# Mutating a helical minibinder against ATP synthase subunit delta

The target is ATP synthase subunit delta from an unclassified member of the Parcubacteria group, and the sequence used may be just one domain of the protein.

Target sequence: MTVISNNNIAEAIYLAGKEKSHTEQPVFFKNVVEFLARKKLLSKAPDILARLDKIINDDEGKIVAKVSSVEKMNEATKKEITHSLKERYGSKTVILEENLNEKLIGGYKIEVNDEVIDLSVKNRMKQLQEFLTTTG

The starting binder, a miniprotein of 81 residues: EKKLSKEEEEVIKALEKAYKDLIKEVAKEDPEAGKALLEAMKKLIAELRKAGGSSRRYFRYMLLEYLRMTLEVMAKIAKKQ

The predicted pose of the binder on its target:
């Protein structure tokens, strides 16, 4: 039997809870309490929770965006995508992973955590935003 | 009167149902701790009702804070025994 660390327990709780629906989460968290009590891990709960908080802040305060494009993005485009993702997700850090995809007709596609973002809408919103700020 | 979405009401009902018996068991061992958990649940529910329409991320954060308090209380009770 493999010895399980507090960090491994925190990671398991994070991943399992992440898959629960919004309405299933209260029961899931109560089951976590019962699990820790049954396994005599209550004295380790403060450390496990601190590690869980860190995992959540690192994973959800930092996002990885996979960007597919026909051509390599310039730095201005990268800054715009990074800024928009920080605003949309409330994150402190955005990591862009670029992929070239010759099958794209044009523009680029962004995937964040299981979400796909259509930047054609974002480009229209950006054009409107620039119009409003430059005409004032 | 402001109303929560159906999903938000179901989360609150699930919270009350899931922790009802746990709070009673805590109160048997430490009445003040059980009272504190019940009051914390009431405050949590009030915050969730006030935050109706907020992101699911905020609701999860609030549920995790209640999880933290519950575990701290239970750890203290286990040390007394």
């Amino acid at each position: 039997m493999t010895v399980i660390s507090n960090n491994n327990i925190a990671e398991a709780i994070y991943l399992a809870g992440k898959e629960k629906s919004h309405t299933e989460q209260p029961v899931f968290f109560k089951n976590v309490v019962e699990f820790l009590a049954r396994k005599k891990l209550l004295s380790k709960a403060p450390d496990i929770l601190a590690r869980l908080d860190k995992i959540i802040n690192d994973d959800e305060g930092k996002i990885v965006a996979k960007v597919s494009s026909v051509e390599k993005m310039n730095e201005a485009t990268k800054k715009e995508i990074t800024h928009s993702l920080k605003e949309r997700y409330g994150s402190k850090t955005v990591i862009l992973e670029e992929n070239l995809n010759e099958k794209l007709i044009g523009g680029y596609k962004i995937e964040v955590n299981d979400e796909v973002i259509d930047l054609s809408v974002k480009n229209r919103m950006k054009q409107l935003q620039e119009f409003l700020t430059t005409t004032g | 009167e402001k109303k929560l979405s159906k999903e938000e009401e179901e989360v609150i009902k699930a919270l009350e149902k899931a922790y009802k018996d746990l709070i009673k068991e805590v109160a048997k061992e430490d009445p003040e701790a059980g009272k504190a958990l019940l009051e914390a649940m009431k405050k949590l529910i009030a915050e969730l009702r006030k935050a109706g329409g907020s992101s699911r991320r905020y609701f999860r954060y609030m549920l995790l804070e209640y999880l933290r308090m519950t575990l701290e209380v239970m750890a203290k009770i286990a040390k007394k025994q």

The target site is a mostly helical surface between Ile13 and Glu60, with a loop from Lys20 to Thr23. It mixes hydrophobic residues such as Tyr14, Phe29, Val33 and Leu49 with charged ones such as Lys30, Asp53 and Asp59.

Every structure and binding outcome here is predicted by computation, and none is measured. Each design is made from the parent, meaning the best design so far, and is compared with it. The first parent is the starting binder, which cannot be placed on the target with confidence.

## 1. Asparagine at position 57

With asparagine in place of Arg57, in the binder's third helix, predicted binding is about the same. The mutation shortens the side chain and removes a positive charge, but neither version has a reliable pose from which to read contacts. The starting binder remains the parent.

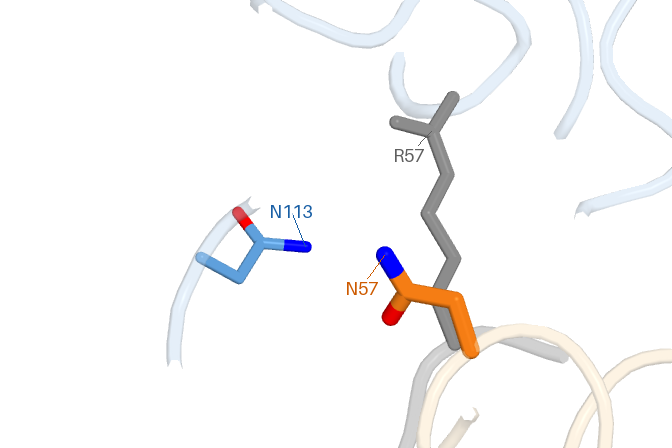
Asparagine (orange) in place of binder Arg57 (gray), with target Asn113 (blue) and the old binder laid onto the new pose. The close-ups each come from a single predicted structure, whose polar contacts are dashed; some don't hold up in repeat predictions, and the text doesn't count them.

## 2. Phenylalanine at position 70

Phenylalanine in place of Thr70, also in the binder's helix 3, weakens predicted binding. A small polar side chain becomes a large aromatic one. The binder's placement is still uncertain, so contacts cannot explain the loss. Thr70 stays.

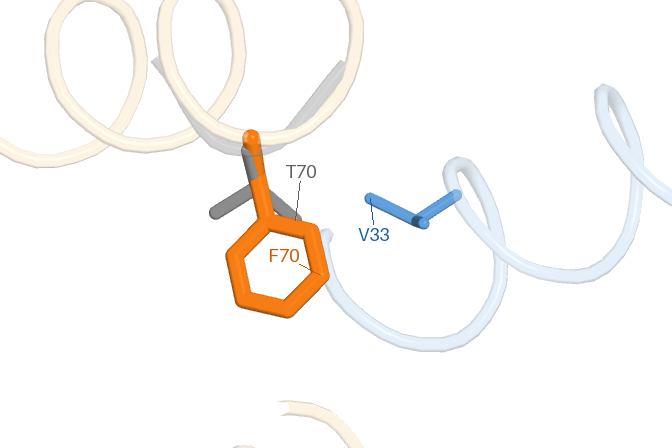
Phenylalanine in place of binder Thr70, with target Val33 and the old binder overlaid on the new pose.

## 3. Isoleucine at position 11

This design puts isoleucine in place of Val11 in the binder's first helix, and predicted binding is weaker. The side chain grows by one carbon, but without a trustworthy pose there is no telling what that carbon meets. The mutation is dropped.

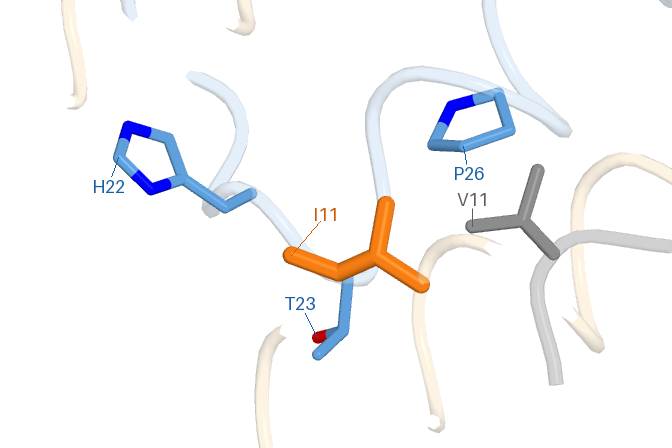
Isoleucine in place of binder Val11, with target His22, Thr23 and Pro26.

## 4. Phenylalanine at position 60

With phenylalanine in place of Arg60 in the binder's helix 3, predicted binding is far stronger. The binder now has a defined pose, with the new ring against target Tyr14, Gly17, Lys18, Gln25 and Phe29.

The likely reason is a match of shape and chemistry. Glycine leaves room on the target helix, the two aromatic residues offer nonpolar surface, and lysine and glutamine can contribute their carbon stems. Such a hollow would suit a flat hydrophobic ring, whereas arginine's charge is costly to bury. This design becomes the parent.

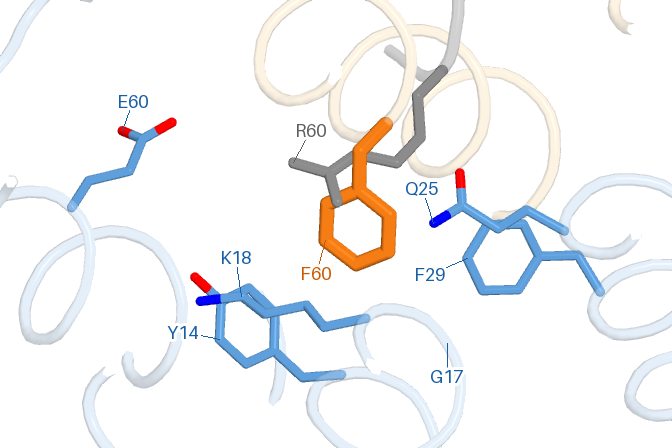
Phenylalanine in place of binder Arg60, with target Tyr14, Gly17, Lys18, Gln25, Phe29 and Glu60.

## 5. Arginine at position 10, alanine at 72

The binder takes arginine in place of Glu10 in helix 1 and alanine in place of Glu72 in helix 3, and predicted binding weakens. Arg10 rests against target Thr23, which the glutamate only grazes, while Ala72 gives up a marginal contact with target Leu49. Elsewhere, binder Ala18 meets target Pro26, and binder Phe59 leaves target His22. The loss cannot be assigned to either mutation alone, and neither is kept.

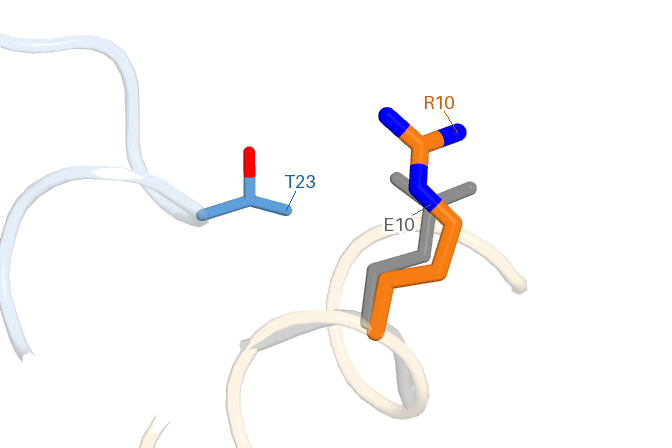
Arginine in place of binder Glu10, with target Thr23 and the old binder superimposed on the new pose.

## 6. Glycine at position 11

Glycine in place of Val11, in the binder's helix 1, strengthens predicted binding. Valine sits against target His22 and Thr23, whereas glycine only brushes these and Pro26. New contacts appear elsewhere: binder Ala14 settles on target Thr23, binder Ala18 on target Pro26, and binder Arg56 hydrogen-bonds to the backbone of target Lys20.

Glycine usually costs a helix some stability, but here removing the side chain probably lets the binder sit closer to the target loop. Gly11 joins Phe60 in the parent.

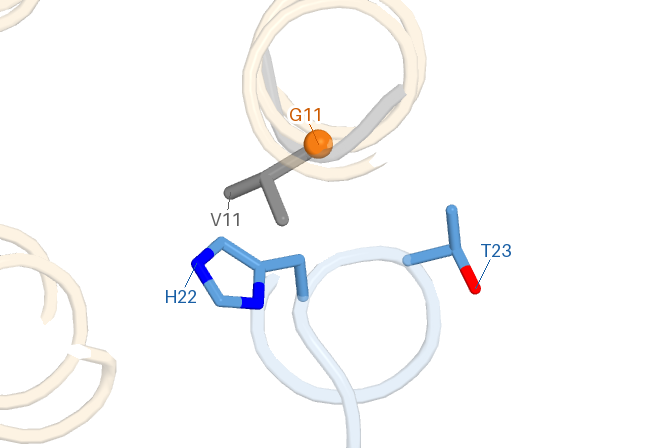
Glycine in place of binder Val11, with target His22 and Thr23 and the old binder laid onto the new pose.

## 7. Valine at position 18

With valine in place of Ala18 in the binder's helix 1, predicted binding is weaker. Alanine lies against target Pro26 and Val27. Valine keeps Val27 but trades Pro26 for Lys30, which suggests that its branched side chain is too bulky to nestle beside the proline. The parent keeps Ala18.

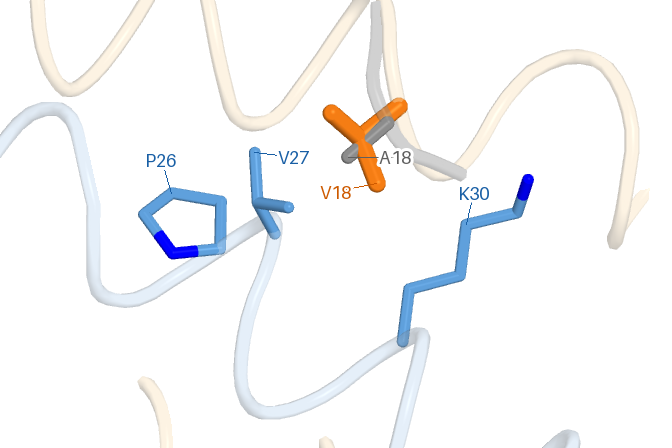
Valine in place of binder Ala18, with target Pro26, Val27 and Lys30.

## 8. Aspartate at position 47

Aspartate in place of Glu47, in the binder's helix 2, leaves predicted binding essentially unchanged. The shorter acid loses a salt bridge to target Arg124 and finds no steady partner, while binder Glu8 gains contact with target His22. The bridge may contribute little, or the new contact may offset its loss. Glu47 is retained.

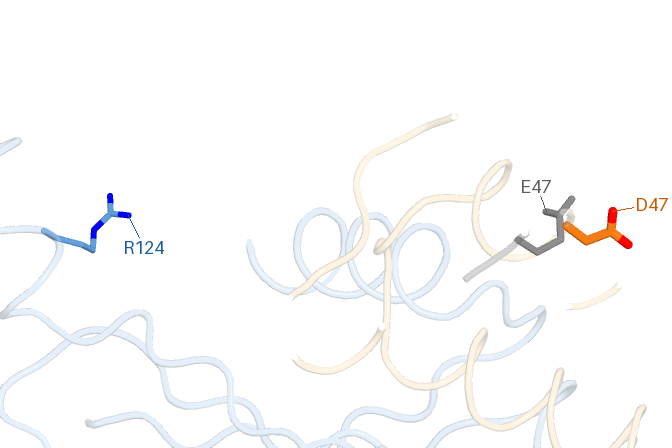
Aspartate in place of binder Glu47, with target Arg124.

## 9. Arginine at position 7, lysine at 56

Here the binder carries arginine in place of Glu7 in helix 1 and lysine in place of Arg56 in helix 3, and predicted binding holds level. Position 7 loosens its contact with target His22. Arg56, with its several donor groups, hydrogen-bonds to the backbone of target Lys18, Glu19 and Lys20. Lysine keeps only the Lys20 bond, along with the packing against His22. Fewer hydrogen bonds need not mean weaker predicted binding. The parent is unchanged.

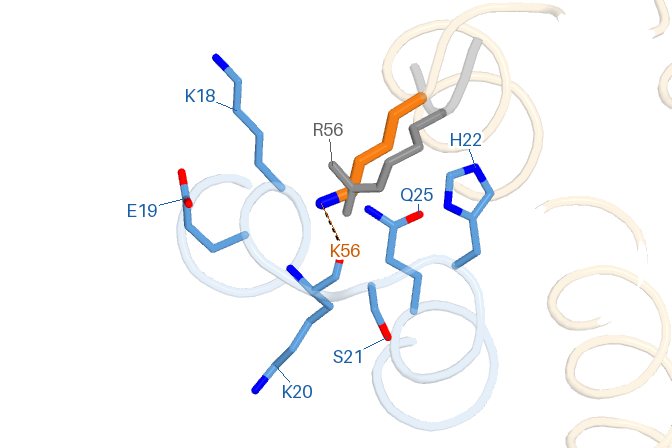
Lysine in place of binder Arg56, with target Lys18 through His22 and Gln25.

## 10. Glutamine at position 63

Putting glutamine in place of Leu63 in the binder's helix 3 makes predicted binding weaker. Leucine lies across target Gln25, Pro26 and Phe29; glutamine keeps the last two and hydrogen-bonds to Gln25. Contacts from binder helix 1 reshuffle around target Pro26 and Lys30, and binder Thr70 loses target Val33. Burying an amide strips away its water, and the new hydrogen bond probably fails to repay that cost. The mutation is discarded.

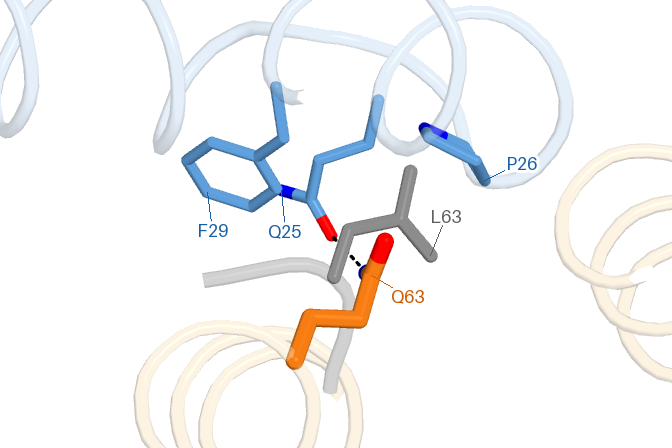
Glutamine in place of binder Leu63, with target Gln25, Pro26 and Phe29.

## 11. Phenylalanine at position 19

With phenylalanine in place of Tyr19 in the binder's helix 1, predicted binding is much as before. The ring still rests on target Lys30 and now also reaches Phe29. Tyrosine's hydroxyl therefore seems dispensable, though removing it brings no clear gain. Tyr19 stays.

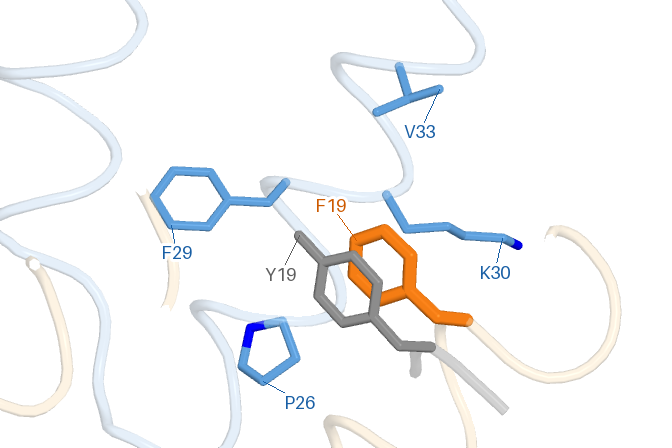
Phenylalanine in place of binder Tyr19, with target Pro26, Phe29, Lys30 and Val33.

## 12. Serine at position 11, tyrosine at 18

Serine in place of Gly11 and tyrosine in place of Ala18, both in the binder's helix 1, together make predicted binding far weaker. Ser11 touches target His22 and hydrogen-bonds to its backbone. Tyr18, like valine earlier, contacts target Val27 and Lys30 but loses Pro26. Binder Ala14 comes away from target Thr23, while binder Ala40 picks up target Leu132.

Both mutations add bulk, which plausibly holds helix 1 off its close fit, although their shares of the loss cannot be separated. Neither is carried forward.

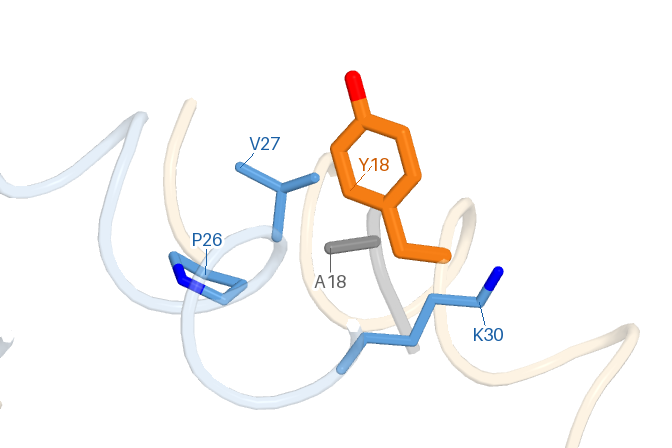
Tyrosine in place of binder Ala18, with target Pro26, Val27 and Lys30.

## 13. Asparagine at position 72

Asparagine in place of Glu72, in the binder's helix 3, makes no appreciable difference to predicted binding. Glutamate leans on target Leu49, which the shorter asparagine scarcely reaches, and binder Ala75 gains contact with target Leu42. Neither the charge nor the full reach of glutamate appears essential. The parent stands.

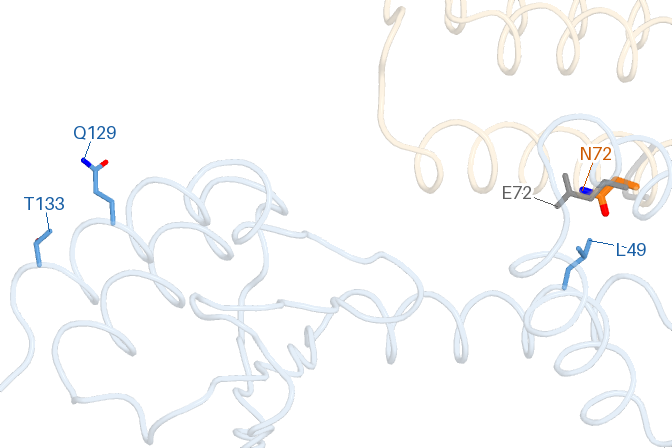
Asparagine in place of binder Glu72, with target Leu49, Gln129 and Thr133.

## 14. Tyrosine at position 39

When the binder has tyrosine in place of Glu39 in helix 2, predicted binding stays about the same. Glutamate only skims target Phe131, and tyrosine makes no lasting target contact. The position seems to lie outside the main interface, so a larger ring has little to offer. It is not adopted.

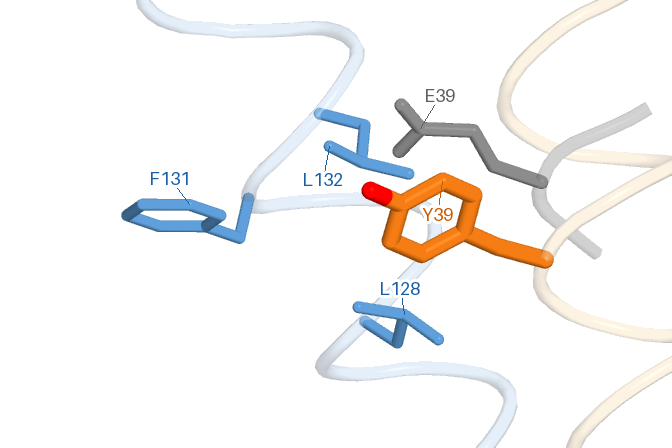
Tyrosine in place of binder Glu39, with target Leu128, Phe131 and Leu132.

## 15. Lysine at position 56, methionine at 63

This design pairs lysine in place of Arg56 with methionine in place of Leu63, both in the binder's helix 3, and predicted binding is stronger. Lys56 again keeps the target His22 contact and the Lys20 backbone bond, giving up the bonds to Lys18 and Glu19. Met63 covers target Pro26 and Phe29 but no longer Gln25. Binder Arg57 also gains a hydrogen bond to the backbone of target Asp59.

Methionine is flexible and, unlike glutamine, nonpolar, so it may adapt well to this patch. The level result with Lys56 in design 9 hints that methionine matters, but neither mutation is tested alone, so the credit belongs to the pair. Both enter the parent.

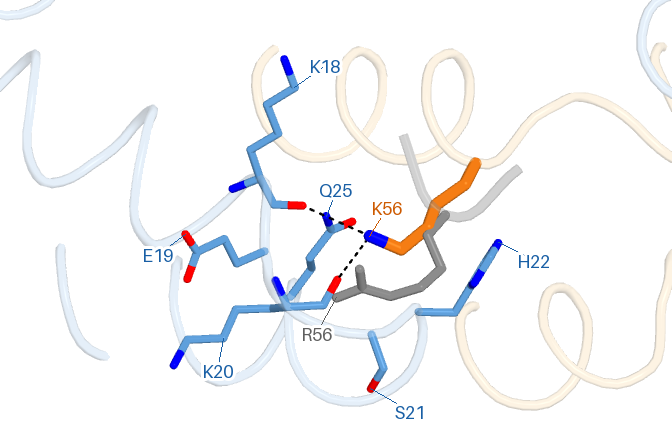
Lysine in place of binder Arg56, shown with target Lys18, Glu19, Lys20, Ser21, His22 and Gln25.

## 16. Alanine at position 71

Alanine in place of Leu71, in the binder's helix 3, gives weaker predicted binding. Leucine reaches a hydrophobic cluster of target Val33, Leu36 and Leu49, whereas alanine makes only glancing contact with Leu42 and Ala45. Binder Leu22 loses target Val33, binder Leu64 loses target Tyr14, and the bond from binder Arg57 to the target Asp59 backbone disappears. New contacts from binder Tyr19, Phe59 and Leu67 do not make up the difference. A methyl group is probably too small to fill the space, so the interface shifts. Leu71 stays.

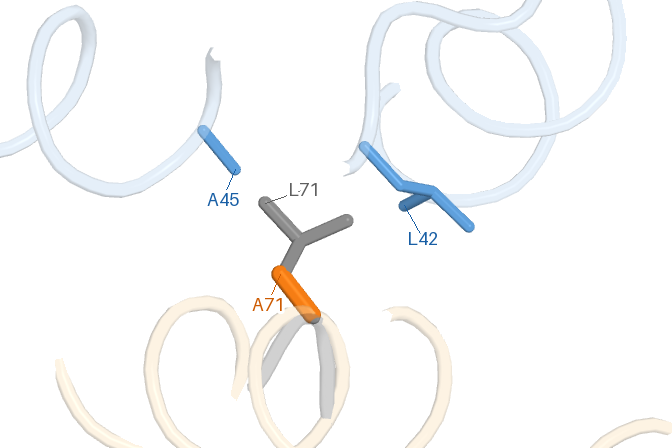
Alanine in place of binder Leu71, with target Leu42 and Ala45 and the old binder overlaid on the new pose.

## The best design

Design 15 is the best overall. It carries glycine in place of Val11, lysine in place of Arg56, phenylalanine in place of Arg60 and methionine in place of Leu63. Its predicted binding is far stronger than the starting binder's, and its interface is modelled with confidence.

Final sequence: EKKLSKEEEEGIKALEKAYKDLIKEVAKEDPEAGKALLEAMKKLIAELRKAGGSSKRYFFYMMLEYLRMTLEVMAKIAKKQ

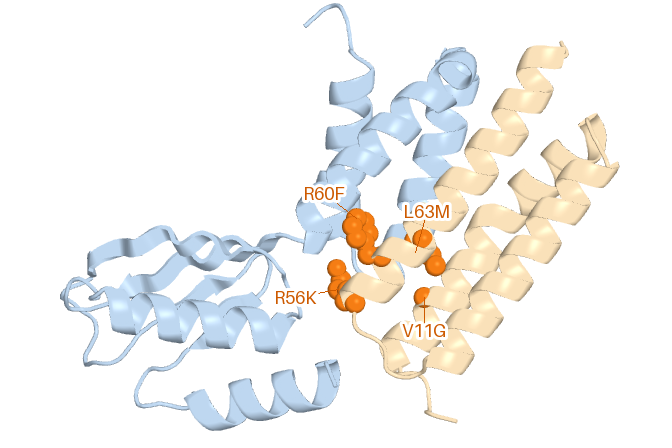
The whole final complex, with the target pale blue, the binder pale orange and the side chains that differ from the start as orange spheres.

## What this target wants from a binder

The predictions favor a hydrophobic face along binder helix 3. They call for an aromatic ring at position 60, beside target Tyr14, Gly17 and Phe29; a nonpolar side chain at 63, over target Pro26 and Phe29; and leucine's bulk at 71, against target Val33, Leu36 and Leu49. Binder Leu64, Leu67 and Met74 extend this face, though they are not varied here.

Polar contacts border it. Either lysine or arginine at binder position 56 reaches the target loop's backbone, with lysine favored in combination with Met63. Binder Arg57 and Arg68 form salt bridges with target Asp59 and Asp53 respectively, whose worth in this pose is untested.

On binder helix 1, the predictions favor small residues facing the target from His22 to Val27: glycine at 11 and alanine at 18. Position 19 accepts tyrosine or phenylalanine, and the single mutations at 39, 47 and 72 make little difference. The changes to avoid, as modelled, are added bulk at 11 or 18, arginine at 60, a polar amide at 63 and trimming 71 to alanine.